The starting design was a nanobody directed at an AsnC/Lrp transcription regulator ligand binding domain protein from an unclassified Chloroflexota bacterium.

Target sequence: MGLRAYFLVTLGDHMEQHKSIDMVRQLEEMPEVDFVDPVIGRRDMVIMVVAPVTVQATANKIRAREGIKDLEVLRVVSMLEHHHPSKREPVRVLVPSSV

Starting nanobody: EVQLLESGGGLVQAGDSLRLSCAASGRTLLIFAMGWFRQAPGKEREFVAAINFLRDSTYYADSVKGRFTISRDNAKNTVYLQMNSLKPEDTAIYYCAASHSSDRFLYNIEAAYLYWGQGTQVTVSS

Predicted structure:
């Protein structure tokens, strides 16, 4: 059973370019890391993690690295699927009422 | 937030060499690729060369392969374009560009490059 999480990471402002590249290379080598995406916004990168039991150990390992200013964990949860045999709902987009 | 400054352009004769430099400054975190594009008068801007820092790989347009070499200085956030055996058809404004993309297949795609320099003129006379 795998747990999935997005790690929202902010890097230190003084971190050098080559160190940030080395960090991403090392993160991509971790078996728990599915992908590392740089982003533009209030965070610097998003890391997708898949772990067999818990993501906490992976979060602690990454958070302890030099250059990590902050790491927020967003655990992925499943959406409930509505089922409607005669009473189950087909998959549909919930549309808000008109303004 | 990232500024790119090209230098090293000028007027030379066919067969000469030039070295262009591109210095990146500002918040250069997670810049995984830098490249050079050029625009000749009356033509569309075209890809010249790129370097991917995450993959340690270099890429060249067919028209410059074997004559131009892209390289980097790890200590200075600087990329160089060594241009040898210059021809009149190399005359253009040369632009430095930088990307957050680690995708090695986007090296020649302008849309993958978020930051651009103002350009430096290279003129090769016959």
């Amino acid at each position: 059973m795998g747990l999935r999480a997005y790690f929202l990471v902010t890097l230190g402002d003084h971190m050098e370019q080559h160190k940030s590249i080395d960090m991403v290379r090392q993160l991509e080598e971790m078996p728990e890391v599915d992908f590392v995406d740089p982003v533009i916004g209030r965070r610097d990168m998003v890391i997708m993690v898949v772990a067999p039991v818990t993501v906490q150990a992976t979060a602690n390992k990454i958070r302890a690295r030099e250059g990590i200013k902050d790491l927020e964990v967003l655990r992925v949860v499943s959406m409930l699927e509505h089922h409607h045999p005669s009473k189950r709902e087909p998959v549909r987009v919930l549309v808000p009422s008109s303004v | 937030e990232v500024q790119l400054l090209e230098s090293g352009g000028g007027l030379v004769q066919a067969g000469d060499s030039l070295r262009l430099s591109c210095a990146a400054s500002g918040r250069t975190l997670l810049i995984f690729a830098m490249g050079w594009f050029r625009q000749a008068p009356g033509k569309e801007r075209e890809f010249v060369a790129a370097i991917n820092f995450l993959r340690d790989s270099t890429y060249y347009a067919d028209s410059v392969k074997g004559r131009f070499t892209i390289s980097r200085d790890n200590a200075k956030n600087t990329v160089y374009l060594q241009m040898n055996s210059l021809k009149p058809e190399d005359t253009a404004i040369y632009y430095c560009a930088a990307s957050h993309s680690s995708d090695r297949f986007l090296y020649n795609i302008e849309a993958a490059y978020l930051y651009w320099g103002q350009g430096t003129q290279v003129t090769v006379s016959s």

Numbering runs sequentially along each chain, not by an antibody scheme. Every structure and binding effect here came from computation rather than measurement.

The nanobody made much of its contact through CDR1, where Leu30 nestled among the target's Leu11, Ser20, Pro38, Asp44 and Met45. In CDR2, Phe53 and Leu54 lay along the target helix carrying Ile21, Val24 and Arg25. From CDR3, His100 and Leu114 reached the target's Pro38 and Ile40. This design was the first lead.

## Step 1: L29D and L30P

In the binder, Leu29 rested on target Leu11, while Leu30 filled its pocket and hydrogen-bonded through its backbone to target Ser20. With both mutations, the binder was predicted to bind far less readily. No reliable pose emerged. Charge beside a nonpolar surface and proline's missing backbone NH were both plausible causes.

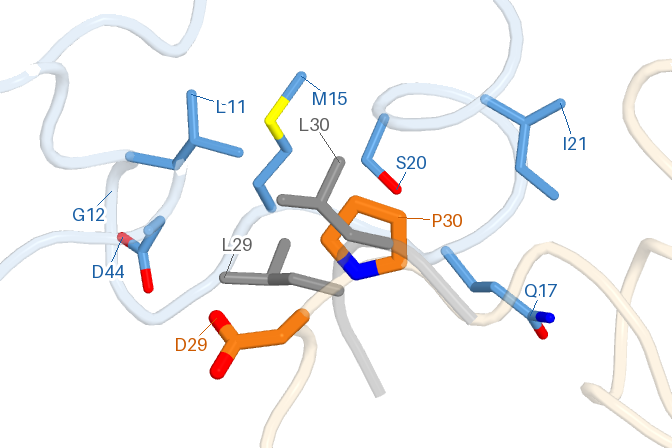
L30P and L29D laid onto the earlier pose near target Leu11, Ser20 and Asp44, with old side chains gray, new ones orange and target residues blue. In every panel, a dashed line is a polar contact in that particular model; only those that persist from model to model count as bonds in the text.

## Step 2: L30R

This mutation changed only the leucine in the pocket. The L30R form performed far worse than the current lead in the prediction and found no convincing pose. Even with target Asp44 nearby, a long, charged side chain probably fitted poorly between target Leu11, Pro38 and Met45.

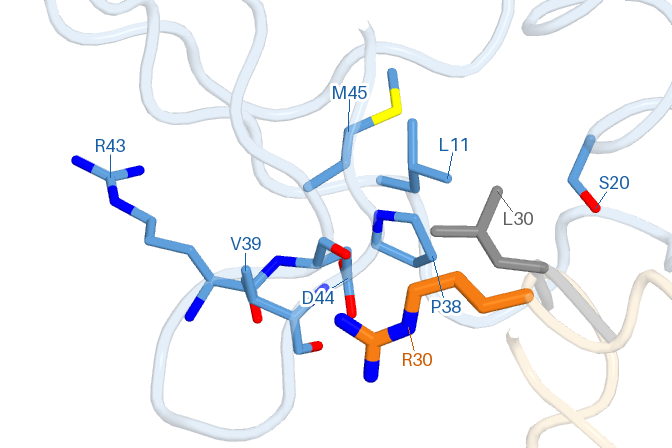
L30R laid onto the earlier pose among target Leu11, Pro38, Asp44 and Met45.

## Step 3: L29I and D56G

Leu29 touched target Leu11, and Asp56 in CDR2 grazed target Arg25. The variant was a worse predicted binder than the current lead. Ile29 added contacts with target Met15, Ser20 and Asp44, while Gly56 made no lasting contact. Removing the aspartate may have outweighed the extra packing.

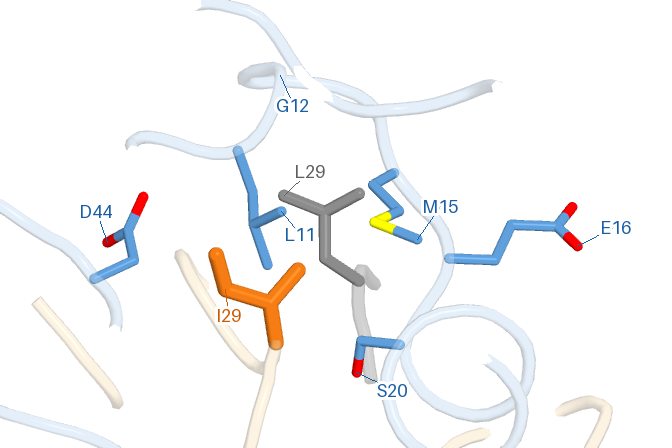
L29I beside target Leu11, Met15, Ser20 and Asp44.

## Step 4: T28R and L29G

Thr28 brushed target Gln17, next to Leu29 on target Leu11. Computationally, the pair was a setback. Arg28 still only brushed Gln17, and the pose shifted. Gly29 took up a backbone hydrogen bond to target Ser20, while binder Leu30 lost Ser20 and binder Arg27 lost its salt bridge to target Asp13. Glycine may have loosened the loop.

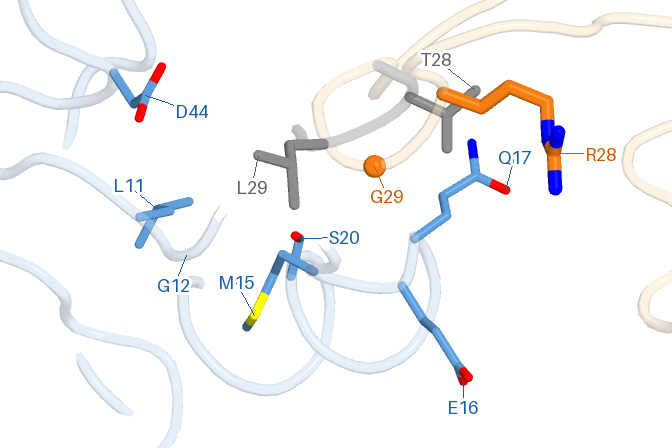
L29G and T28R near target Leu11, Gln17 and Ser20.

## Step 5: H100R and R104G

In CDR3, His100 lay against target Pro38, and Arg104 had no stable target contact. The mutated binder was expected to bind less readily. Arg100 formed a salt bridge with target Asp44 and a hydrogen bond to the backbone of target Val39, but binder Leu30 lost Pro38. That loss, or a more flexible loop with Gly104, could have been responsible.

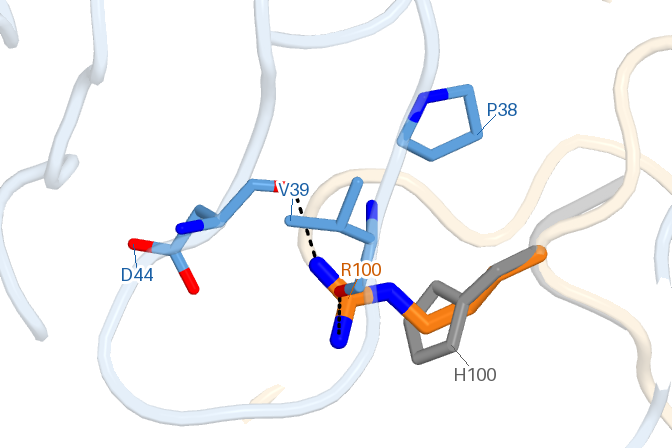
H100R near target Pro38, Val39 and Asp44, with the old binder laid onto the new pose.

## Step 6: T28I and A33R

Thr28 lay at the edge of target Gln17, and Ala33 made no steady contact. This form was computed to outperform the current lead and replaced it. Ile28 packed against Gln17 and binder Leu29 gained target Ser20, although binder Phe53 left Gln17. Arg33 stayed uninvolved with the target. Isoleucine plausibly covered glutamine's nonpolar stem better, but neither mutation was tested alone.

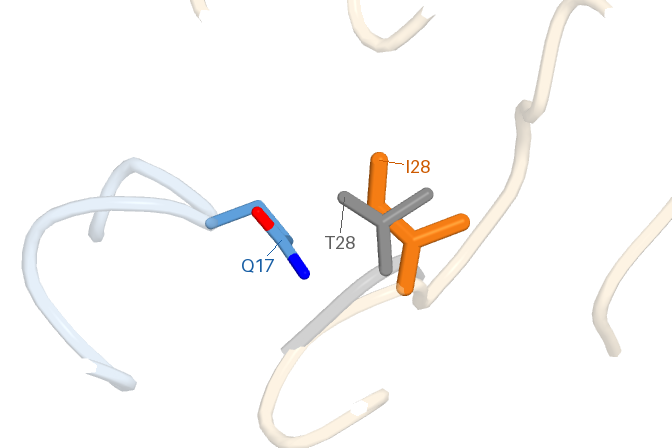
T28I beside target Gln17.

## Step 7: I31N and D56Y

Ile31 hydrogen-bonded through its backbone to target Gln17, and Asp56 now formed a salt bridge with target Arg25. The variant was a far worse modelled binder than the current lead, and its placement was uncertain. Tyrosine could not supply the negative charge, and asparagine may have unsettled CDR1.

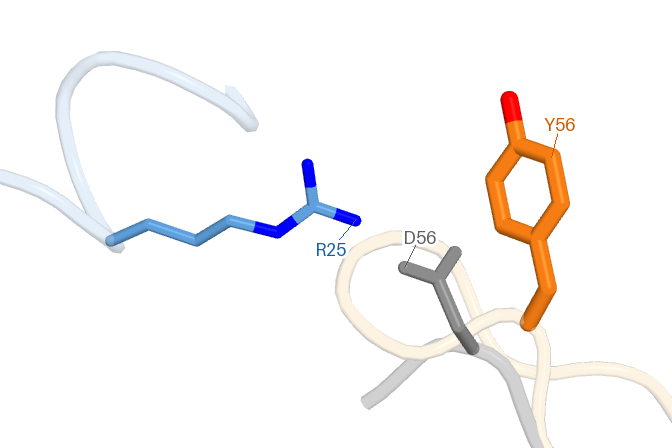
D56Y laid onto the earlier pose beside target Arg25.

## Step 8: L30Y and L114N

Leu30 occupied its pocket, and Leu114 leaned on target Ile40. The prediction made this pair a large setback, with no dependable pose. Tyrosine was probably too bulky for the pocket, and polar asparagine a poor partner for Ile40.

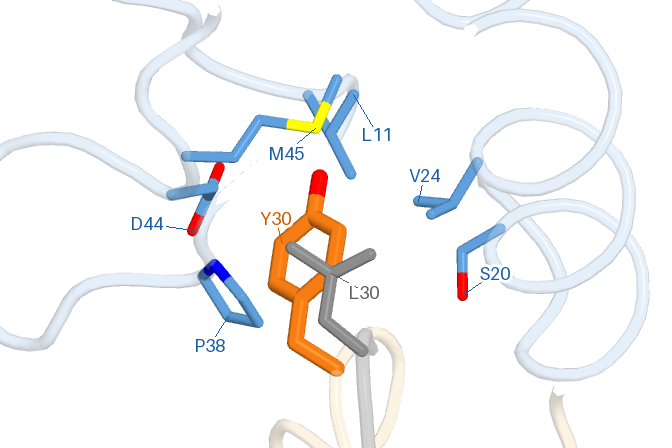
L30Y laid onto the earlier pose among target Leu11, Pro38, Asp44 and Met45.

## Step 9: L30V and D56T

These mutations shortened the pocket leucine and replaced the aspartate paired with target Arg25. The binder was now predicted to bind much less readily and could not be placed reliably. Valine may have underfilled the pocket, but the missing charge was an equally possible cause.

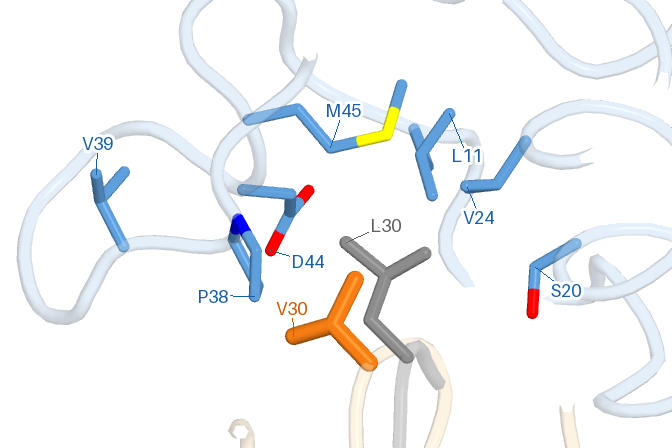
L30V among target Leu11, Ser20, Pro38 and Met45.

## Step 10: R55Q and L114M

Arg55 formed a salt bridge with target Glu28, and Leu114 rested on target Ile40. In the model, this form performed on a par with the current lead, which was retained. Gln55 had no steady partner and Met114 only skimmed Ile40, while binder Leu30 gained a backbone hydrogen bond to target Gln17. The weakened contacts were apparently peripheral, or offset by that bond.

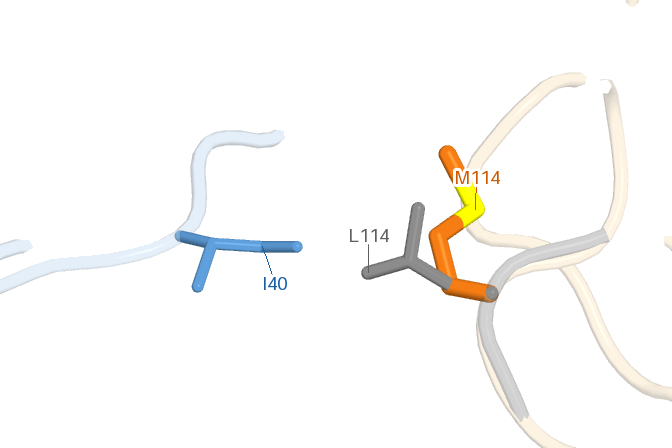
L114M beside target Ile40, with the old binder laid onto the new pose.

## Step 11: I28M and L30F

Ile28 lay on target Gln17, and Leu30 sat in its pocket. The variant was a far worse predicted binder than the current lead, lacking any trustworthy pose. Phenylalanine kept position 30 nonpolar, so its shape may have been the problem, though Met28 could have contributed.

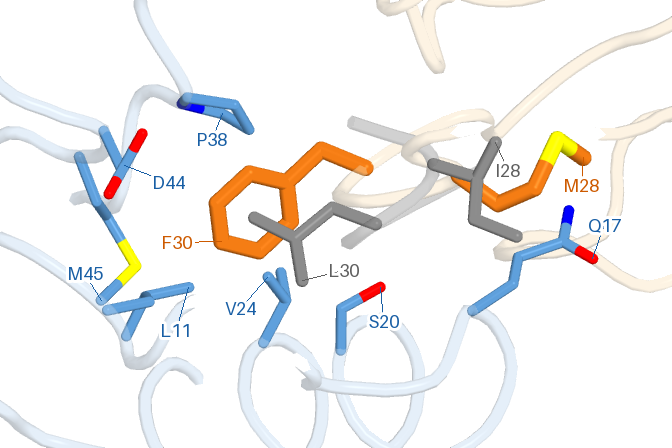
L30F and I28M near target Leu11, Gln17, Pro38 and Met45.

## Step 12: F32L and H100R

Phe32 touched target Ile21, Val24 and Pro38, and His100 by now touched target Pro38 and Ile40. The pair was a computed improvement and became the current lead. Leu32 gave up Val24. Arg100 kept histidine's packing and again reached target Asp44 and the Val39 backbone. Unlike in step 5, binder Leu30 held on to Pro38. The smaller Leu32 may have made room for arginine, but this design also retained Arg104 and carried the step 6 mutations.

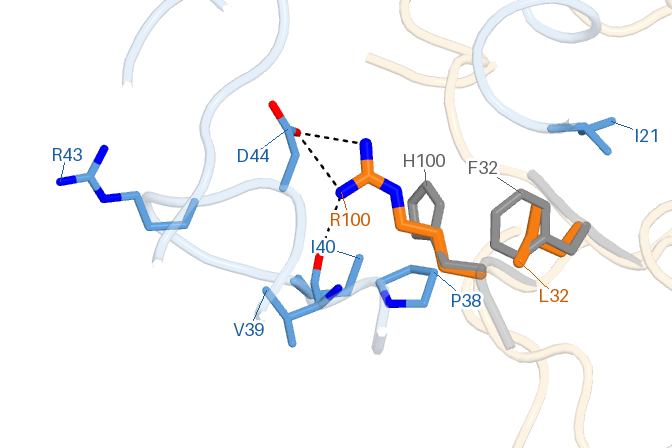
H100R and F32L near target Ile21, Pro38, Val39, Ile40 and Asp44, with the old binder laid onto the new pose.

## Step 13: R27Y and L29R

Arg27 formed salt bridges with target Asp13 and Asp44 and hydrogen-bonded to the target's Leu11 backbone. Leu29 now packed against target Leu11, Asp13, Met15 and Asp44. With these mutations, the binder was expected to bind far less readily. Tyr27 managed only a hydrogen bond to Asp44. Arg29 bonded to the backbone of target Gly12 and Asp13 but lost Met15 and Asp44, and binder Arg100 left target Pro38. Moving the positive charge apparently did not make up for the lost salt bridges.

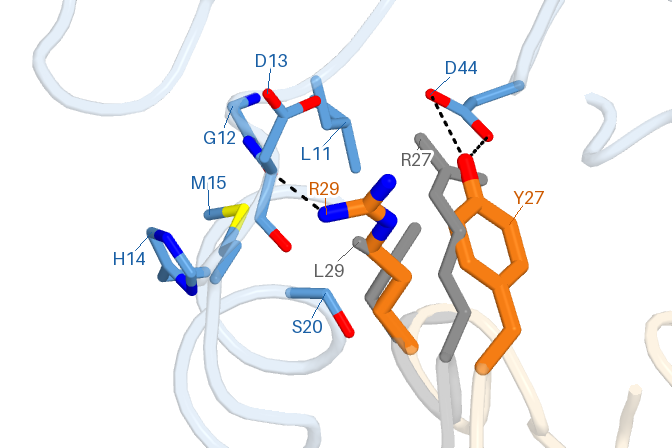
L29R and R27Y near target Leu11, Gly12, Asp13 and Asp44.

## Step 14: L30S

Leu30 still filled the pocket beside target Leu11 and Met45. The L30S form performed far worse than the current lead in the prediction, with no credible pose. Small, polar serine probably left the pocket empty. Together with L30R, this showed that changing Leu30 alone could undo the modelled interface.

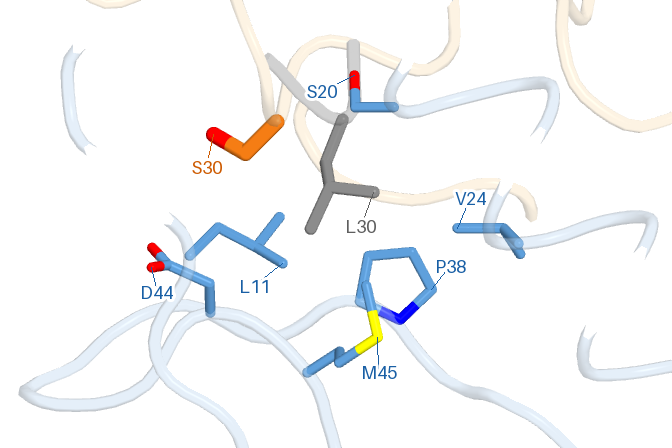
L30S among target Leu11, Ser20, Pro38 and Met45.

## Step 15: S102N

Ser102 in CDR3 made glancing contact with target Arg92. The variant was a better predicted binder and became the current lead. Asn102 hydrogen-bonded to target Glu28 and the backbone of target Val36, its longer amide presumably reaching partners that serine could not. Target Arg25 lost its salt bridge with binder Asp56, but also an unfavorable closeness to binder Arg72.

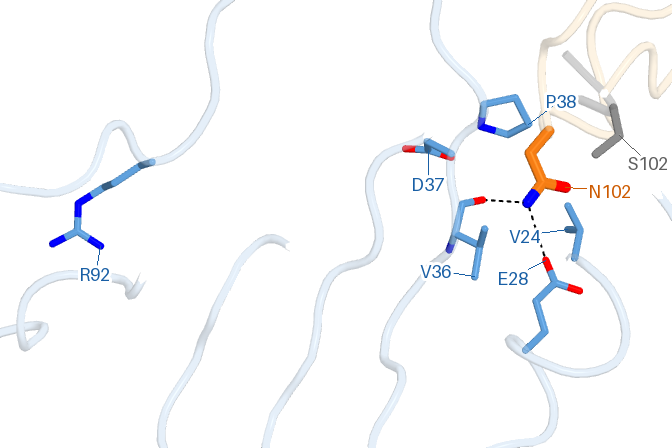
S102N near target Glu28, Val36 and Arg92.

## Step 16: D56I

Asp56 now only grazed target Arg25. D56I was a large predicted setback. Ile56 made no steady contact, and binder Asn102 lost its hydrogen bonds to target Glu28 and Val36. The aspartate may have supported the pose indirectly, since its own faint contact did not explain the effect.

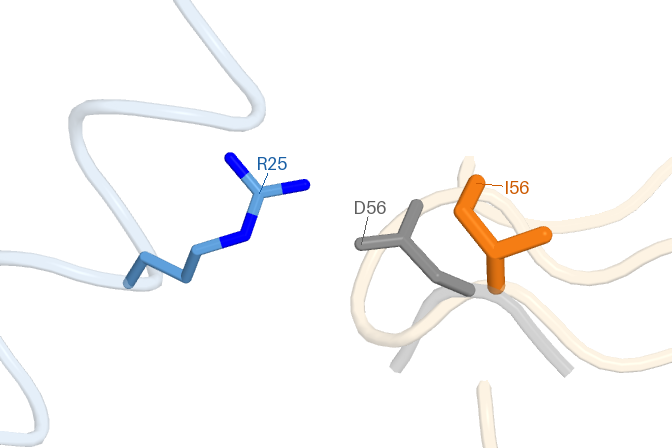
D56I beside target Arg25.

## What the target wants

The best design came from step 15. It carried T28I, F32L, A33R, H100R and S102N, had a confidently modelled interface, and was predicted to bind far better than the start.

Final nanobody: EVQLLESGGGLVQAGDSLRLSCAASGRILLILRMGWFRQAPGKEREFVAAINFLRDSTYYADSVKGRFTISRDNAKNTVYLQMNSLKPEDTAIYYCAASRSNDRFLYNIEAAYLYWGQGTQVTVSS

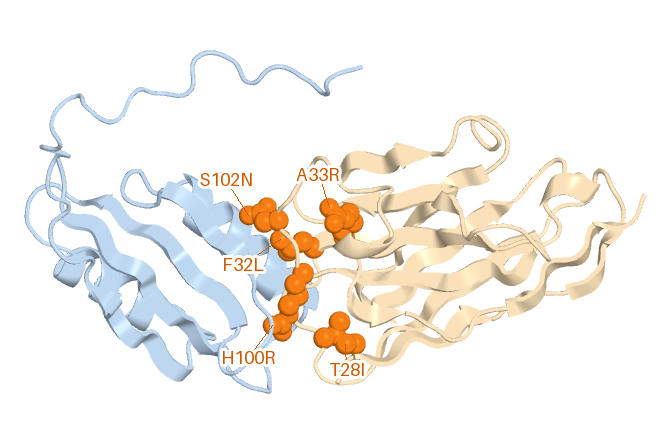
The final complex, with the target pale blue, the binder pale orange and side chains changed from the start as orange spheres.

Above all, the predictions favored leucine at binder position 30, in the pocket formed by target Leu11, Ser20, Pro38, Asp44 and Met45. Nonpolar side chains surrounded it in the best design: Ile28 on target Gln17, Leu29 on target Leu11 and Met15, and Leu32 on target Pro38. Binder Phe53 and Leu54, never varied, covered the target helix.

Around this core, the predictions favored arginine at binder position 27 for target Asp13 and Asp44, arginine at 100 for Asp44 when accompanied by Leu32, and asparagine at 102 for target Glu28 and Val36. Binder positions 55 and 114 tolerated glutamine and methionine together.

The changes to avoid were replacements of binder Leu30 or Asp56, since every variant lacking either fared worse in the predictions. The same held for Leu29, although it was never mutated alone.